# Mutational analysis of an antibody Fv against a molybdopterin synthase sulfur carrier subunit

The binder covered a surface built largely from loops on the molybdopterin synthase sulfur carrier subunit from Bacillales. A strongly acidic loop ran through the site, flanked by part of a helix and a hydrophobic patch. All structures and outcomes were computational predictions, evaluated at the interface rather than measured.

Target sequence: MIKVLFFAHLKDAVGNEKVSVEETGWTVAELKNKMATDYGLEELNTVMTAVNEEFADDETVLSDGDTVAFIPPVSGG

Starting Fv: VH: QVQLVQSGAEVAKPGTSVKLSCKASGYFSTSNKFQWVKQRPGQGLEWIGTINADFGLTGYAQKFQGKATLTADKSSKTVYMHLSSLASEDSAVYYCARLVTYGVVPTSYWGQGTSVTVSS VL: DIVMTQSHLSMSTSLGDPVSITCKASQDVRLNVAWYQQKPGQSPRRLIYSAYRRDIGVPDRFTGSGAGTDFTFTISSVQAEDLAVYYCQQHRRTPRTFGGGTKLEIK

Co-folded model of the target and the binder:
């Protein structure tokens, strides 16, 4: 199980500050695709990602028990 | 087309510093994350560090802490690498890159490399 | 830092033959390995990320496999344009360390 934490305006878009995902072996990019599809999110291409409190790239492969945080830029652009 | 254009070759004396640039041409909708890689003549690739210009966040390999400093100018879509206290081992080609895995089809974009020569 | 070791500095092969290049990580990196190609005089190019996922436009003859600490990059049928140095890189933890590279030559 993967725990996904949403920060800032992403919490409002999802309607929750966290969700659980049963799939493992996905990349962060694949998880972003799933979250975008499930919750209609379009801004995951600019978020900072942390896996277990360490900054992670989109290529990072997730394992059971990982916690993923998506942190959008608060002053975009 | 997206391209990364790096600044021209540098010749410098030991103990001095240089500042290299890497400018993204074209428009990206992906994050402003850049990576820097060193390659000495006839040698392999060394990862130097990363900068995320959207957050002002940097990370460095331990070998390059204090040697390399990454900065960015979001308005000009340019990132910079400052190399300090130059020595002969700093003579190399330096590449900037963007690795894209989410948002568009996965690919990598690389600058053409900047040659730095440290000579006395 | 996680050390990535490519035990062969060079390998010779014939056109049309398969070749495999190996990479060993000093710690468990799960599936977090990428493979890069650098042709003479050119910038590197990412071919594979996350052990087996190909970048766009990378031919099917390039595959990656492995998990944990042992990884393999395979070219199923070597072509002339595949002459390059190939690097593994772990991307589980910062710094994203490269292997020393393996030069592919045709005999």
């Amino acid at each position: 199980m993967i725990k996904v934490l949403f920060f800032a305006h992403l919490k409002d878009a999802v309607g929750n500050e966290k969700v659980s995902v049963e799939e493992t072996g996905w990349t962060v990019a694949e998880l972003k695709n799933k979250m975008a599809t499930d919750y209609g999110l379009e801004e995951l291409n600019t978020v900072m990602t942390a896996v277990n409190e360490e900054f992670a790239d989109d290529e990072t492969v997730l394992s059971d028990g990982d916690t993923v945080a998506f942190i959008p830029p608060v002053s975009g652009g | 087309q997206v391209q990364l254009v790096q600044s021209g070759a540098e010749v410098a004396k030991p103990g001095t510093s240089v500042k290299l640039s890497c400018k993204a041409s074209g428009y990206f909708s992906t994050s402003n994350k850049f990576q820097w890689v060193k390659q000495r003549p006839g040698q392999g690739l060394e990862w130097i560090g990363t900068i995320n210009a959207d957050f002002g966040l940097t990370g460095y390999a331990q070998k390059f802490q204090g040697k390399a400093t990454l900065t960015a100018d979001k308005s000009s879509k340019t990132v910079y690498m400052h190399l300090s206290s130059l020595a002969s081992e700093d003579s190399a080609v330096y590449y900037c890159a963007r690795l894209v895995t989410y948002g568009v089809v996965p690919t990598s974009y690389w600058g053409q490399g900047t040659s730095v020569t440290v000579s006395s | 830092d996680i050390v990535m070791t490519q035990s062969h500095l060079s390998m010779s092969t014939s056109l049309g033959d398969p070749v495999s290049i190996t990479c060993k990580a000093s710690q468990d990196v799960r599936l977090n390995v990428a493979w890069y190609q650098q042709k003479p005089g050119q910038s590197p190019r990412r071919l594979i990320y996350s052990a087996y996922r190909r970048d766009i436009g990378v031919p099917d003859r390039f595959t990656g496999s492995g998990a944990g600490t042992d990884f393999t990059f395979t070219i199923s049928s070597v072509q002339a344009e595949d002459l390059a140095v190939y690097y593994c890189q772990q991307h589980r933890r910062t710094p994203r360390t490269f292997g020393g590279g393996t030069k592919l030559e045709i005999k």

Numbering is sequential along each chain. Binder residues are marked heavy-chain or light-chain, and each mutant was built on and compared with the best design so far.

## 1. Light-chain R53Y + H91T

The light-chain R53Y + H91T mutant was predicted to lose much of its affinity. In CDR-L2, light-chain R53 had paired with target E30, hydrogen-bonded to the G25 backbone and rested against T27, while light-chain H91 lay against target E59. Tyrosine cannot form that salt bridge, but without a reliable model of the complex, neither mutation could be singled out.

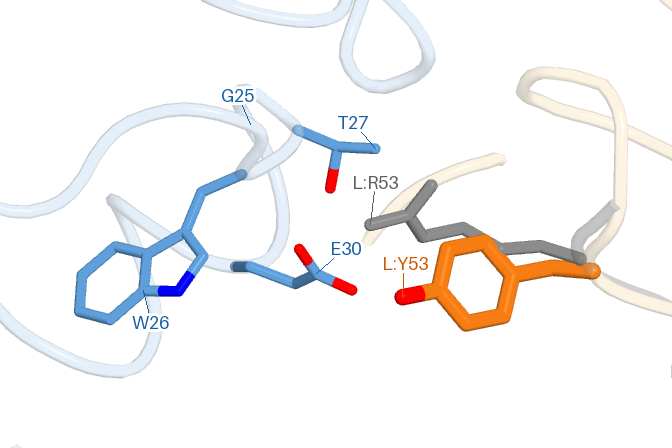
Light-chain R53Y laid onto the earlier pose near target G25, T27 and E30, with the old side chain gray, the new one orange and target residues blue. In every panel, a dashed line is a polar contact in that particular model; a bond that most other predictions lack is treated as absent in the text.

## 2. Heavy-chain V104G + light-chain R93Y

With heavy-chain V104G + light-chain R93Y, the binder was expected to bind more strongly, and it became the best design so far. The CDR-H3 glycine only grazed target A29, and the tyrosine gave up a salt bridge to target E54. Nearby, heavy-chain P106 settled against target A29 and D58, and heavy-chain T101 moved its hydrogen bond from target E59 to D58. Glycine may have let CDR-H3 seat better.

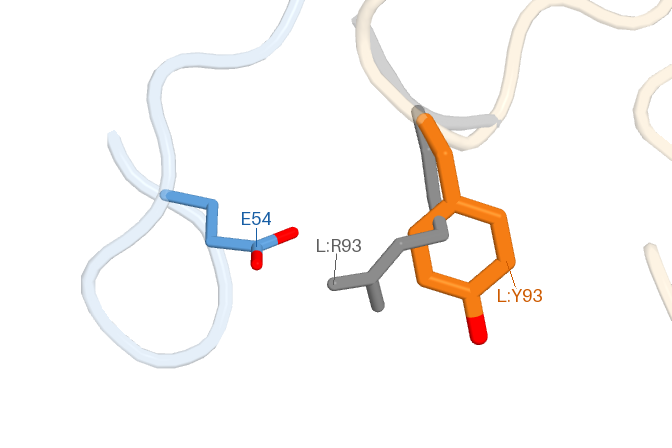
Light-chain R93Y beside target E54.

## 3. Heavy-chain T101H + P106F

Once heavy-chain T101H + P106F was introduced, the modelled interaction weakened sharply. These CDR-H3 positions had supplied the hydrogen bond to target D58 and packing against A29, D58 and E59. Two larger rings may have crowded this space, although no dependable pose emerged.

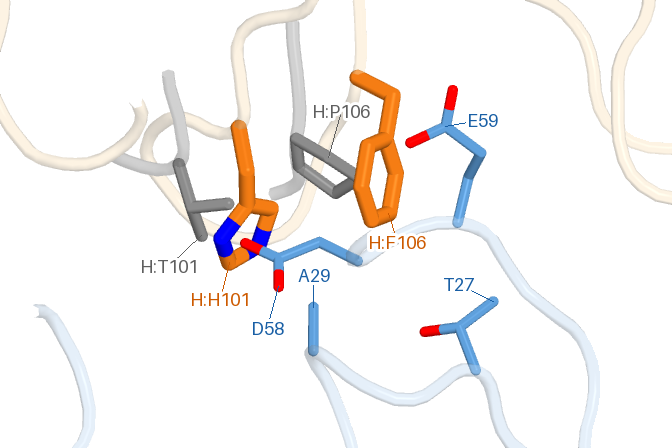
Heavy-chain T101H + P106F near target A29, D58 and E59.

## 4. Heavy-chain D54N + light-chain S50N

Predicted affinity following heavy-chain D54N + light-chain S50N fell steeply, and the binding mode became uncertain. Heavy-chain D54 had made no consistent contact, whereas light-chain S50 had hydrogen-bonded to the target E59 backbone. The longer asparagine may have fitted poorly so close to the main chain.

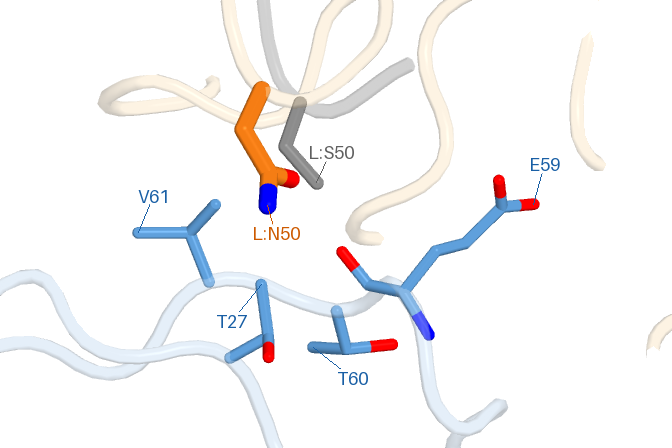
Light-chain S50N near target E59, T60 and V61.

## 5. Heavy-chain T101A + light-chain N32L

The predicted binding of heavy-chain T101A + light-chain N32L was judged far worse, with no credible pose. Both mutations removed hydrogen-bonding groups: the hydroxyl that met target D58 and the amide that met the target V61 backbone. Leucine could plausibly pack against that valine but could not satisfy its backbone.

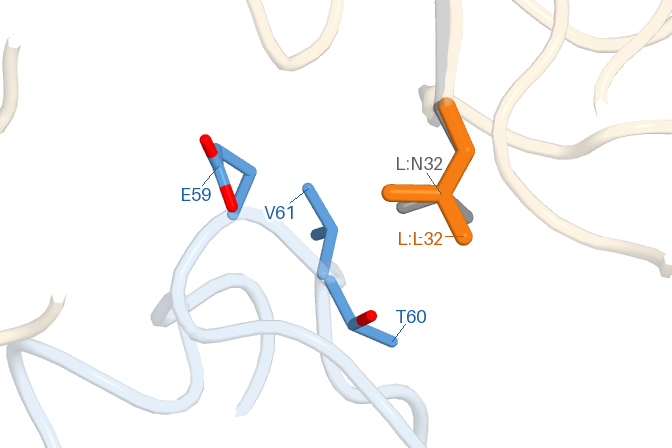
Light-chain N32L laid onto the earlier pose near target E59, T60 and V61.

## 6. Heavy-chain P106S + light-chain Y49T

Heavy-chain P106S + light-chain Y49T greatly destabilized the computed complex, leaving its geometry unresolved. The proline and the framework tyrosine had both packed against target E59, so smaller polar replacements probably left it poorly enclosed.

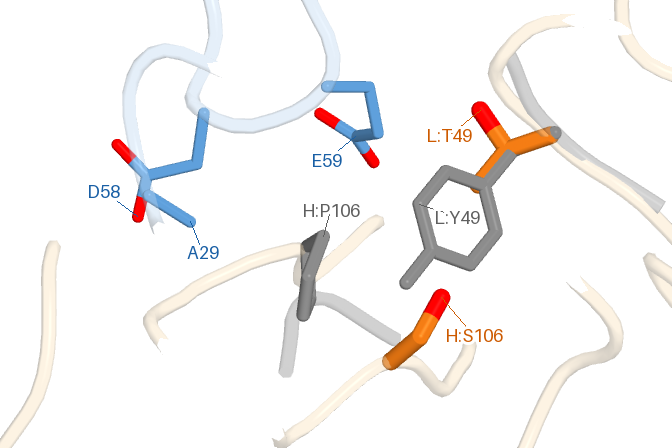
Heavy-chain P106S + light-chain Y49T laid onto the earlier pose near target A29, D58 and E59.

## 7. Heavy-chain K33N + light-chain R96H

The heavy-chain K33N + light-chain R96H mutant roughly kept its predicted affinity and was not adopted. Both positions lost their salt bridges to target D57. The asparagine instead hydrogen-bonded to D57 and packed against target F55, as heavy-chain T50 and N52 now also did, which may have compensated.

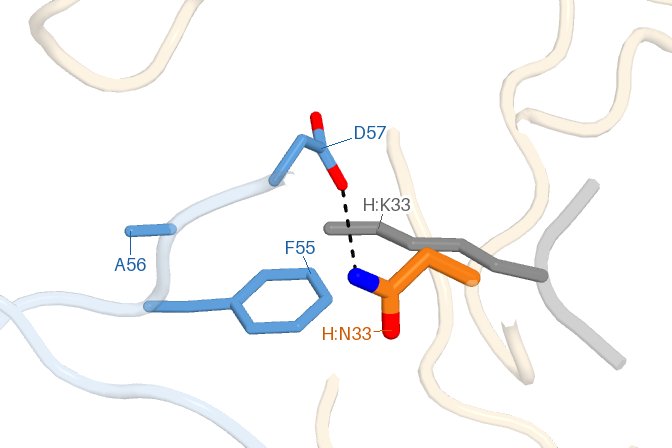
Heavy-chain K33N near target F55, A56 and D57.

## 8. Heavy-chain T30F + light-chain R53Y

Given heavy-chain T30F + light-chain R53Y, the binder was expected to bind less strongly. The CDR-H1 phenylalanine lost threonine's contact with target N45. The tyrosine stayed against target T27 but lacked arginine's bonds to G25 and E30, and heavy-chain K33 lost its salt bridge to target D57. These polar losses offered a likely explanation.

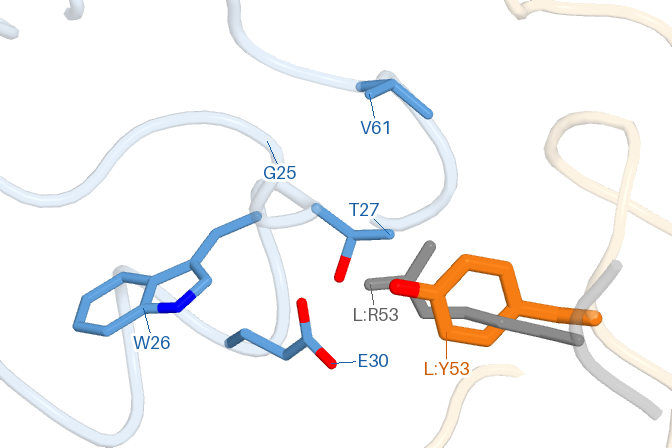
Light-chain R53Y near target G25, T27 and E30.

## 9. Heavy-chain Q35H + light-chain Y49N

After heavy-chain Q35H + light-chain Y49N, the predicted interaction weakened severely, and the Fv could not be placed reliably. The glutamine had no stable target contact, while the tyrosine had lain against target E59. Losing that ring may have mattered, as may altered packing within the Fv.

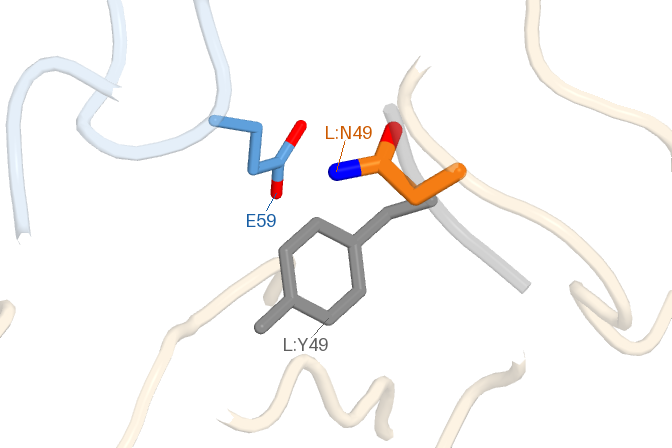
Light-chain Y49N beside target E59.

## 10. Light-chain R30H + H91N

Computed affinity following light-chain R30H + H91N was about maintained, and the mutant was not carried forward. The CDR-L1 histidine still touched target S63 but lost arginine's hydrogen bond to it and the salt bridge to D66. The CDR-L3 asparagine replaced packing against target E59 with a hydrogen bond, possibly offsetting these losses.

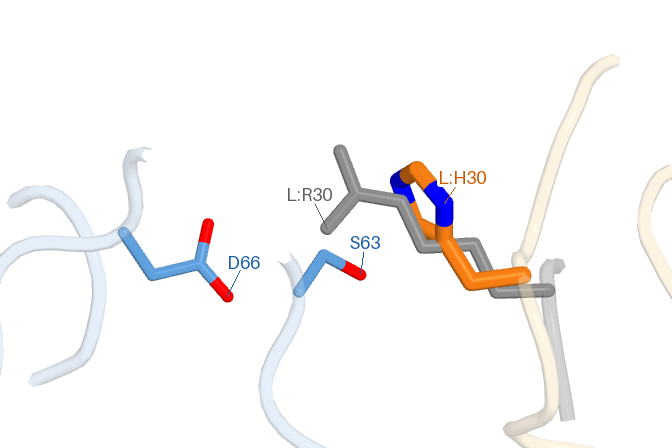
Light-chain R30H near target S63 and D66.

## 11. Heavy-chain F55Y + light-chain Y49F

Heavy-chain F55Y + light-chain Y49F was rated far worse in predicted binding and gave no trustworthy pose. One mutation added a hydroxyl to the CDR-H2 ring that sat on hydrophobic target V47, M48, P72 and P73. The other removed a hydroxyl from the ring beside target E59. Either could have mismatched the local polarity.

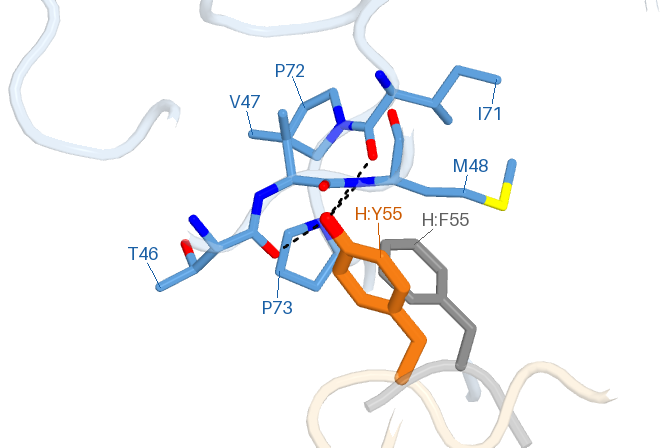
Heavy-chain F55Y near target V47, M48, P72 and P73.

## 12. Heavy-chain F55N + light-chain R30L

Heavy-chain F55N + light-chain R30L strongly destabilized the modelled complex, whose arrangement was left in doubt. A small amide was probably ill suited to the hydrophobic patch around target M48. Leucine also could not reproduce arginine's polar bonds to target S63 and D66, though these had seemed dispensable in mutant 10.

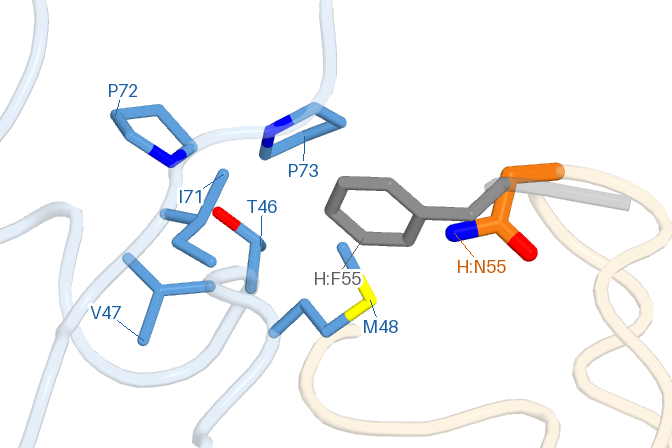
Heavy-chain F55N near target V47, M48, P72 and P73.

## 13. Heavy-chain N52H + P106V

The heavy-chain N52H + P106V mutant gained predicted affinity and became the best design so far. The histidine merely brushed target V47, where asparagine had made no lasting contact. Valine kept proline's packing against target D58 and E59, while heavy-chain T101 took over the contact with target A29 and packed against D58. A compact nonpolar residue may have suited this space, but the contacts did not clearly explain the gain.

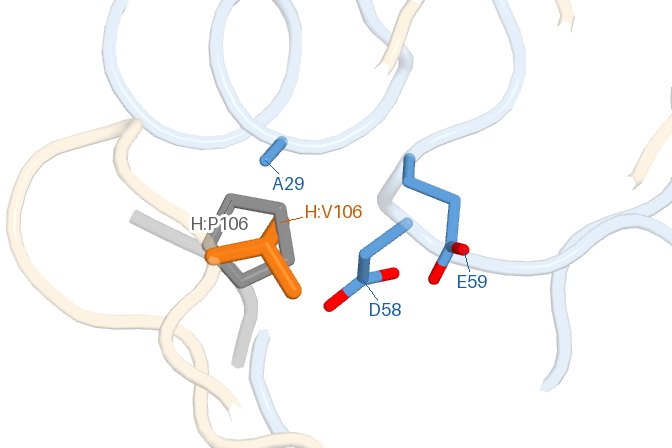
Heavy-chain P106V near target A29, D58 and E59.

## 14. Heavy-chain G104P + light-chain R30Y

With heavy-chain G104P + light-chain R30Y, the binder was predicted to bind more tightly, making it the best design so far. Proline packed against target E30 and N33 on the helix, which glycine had only skimmed. Tyrosine traded the salt bridge to target D66 for broad contact with G25, V61, L62 and S63. Heavy-chain K33 also gained a hydrogen bond to the target A56 backbone, and heavy-chain L99 reached target D57. Closer packing at either mutated site may have helped.

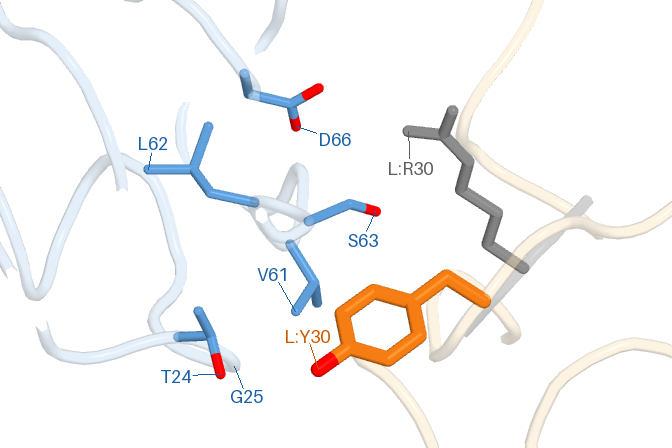
Light-chain R30Y near target G25, V61, L62, S63 and D66.

## 15. Heavy-chain F55N + light-chain Y30R

Once heavy-chain F55N + light-chain Y30R was introduced, the computed interaction weakened greatly. Asparagine lost the ring's contacts with target V47, M48 and P73, and neighboring heavy-chain L57 left target F55. Arginine recovered its bonds to target S63 and D66 but not tyrosine's broader packing. The polar bonds apparently could not replace the lost surface.

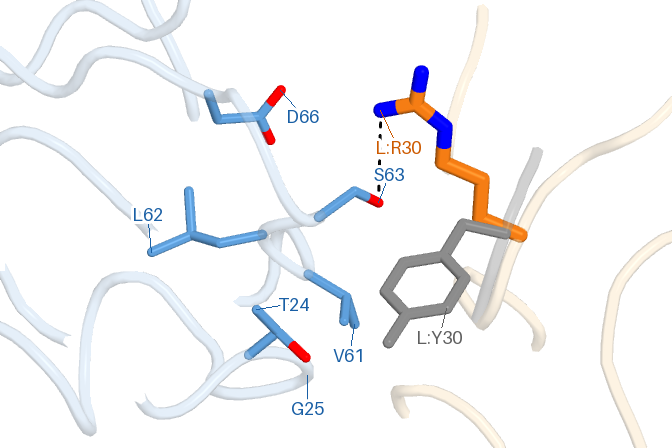
Light-chain Y30R near target G25, V61, L62, S63 and D66.

## Final design and preferences of the target

Mutant 14 was the best overall, differing from the start by heavy-chain N52H + V104P + P106V and light-chain R30Y + R93Y. Its predicted binding was far better than that of the starting Fv, with moderate confidence in the interface.

Final Fv: VH: QVQLVQSGAEVAKPGTSVKLSCKASGYFSTSNKFQWVKQRPGQGLEWIGTIHADFGLTGYAQKFQGKATLTADKSSKTVYMHLSSLASEDSAVYYCARLVTYGPVVTSYWGQGTSVTVSS VL: DIVMTQSHLSMSTSLGDPVSITCKASQDVYLNVAWYQQKPGQSPRRLIYSAYRRDIGVPDRFTGSGAGTDFTFTISSVQAEDLAVYYCQQHRYTPRTFGGGTKLEIK

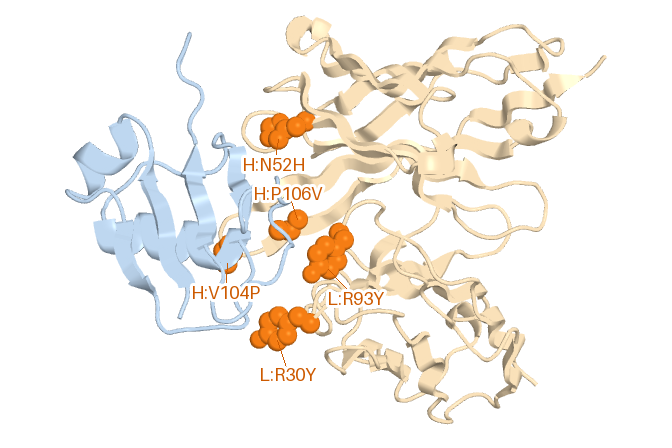
The final complex, with the target pale blue, the binder pale orange and side chains that differ from the start as orange spheres.

Because mutations came in pairs, individual preferences remained inferences. The predictions favored basic residues facing the target's acids: heavy-chain K33 and light-chain R96 at D57, light-chain R46 at E59, and light-chain R53 at E30, although the D57 pair could be replaced at little predicted cost. They also favored small hydrogen-bonding side chains, with heavy-chain T101 at target D58 and light-chain S50 and N32 at the target E59 and V61 backbones.

Around this polar core, the models preferred close packing: heavy-chain F55 on the hydrophobic patch, heavy-chain P104 on the helix, heavy-chain V106 and light-chain Y49 against target E59, and light-chain Y30 across target V61 to S63. They argued against adding polarity at heavy-chain 55, placing bulky rings at heavy-chain 101 and 106, or replacing light-chain Y49, R53 or the small hydrogen-bonding residues.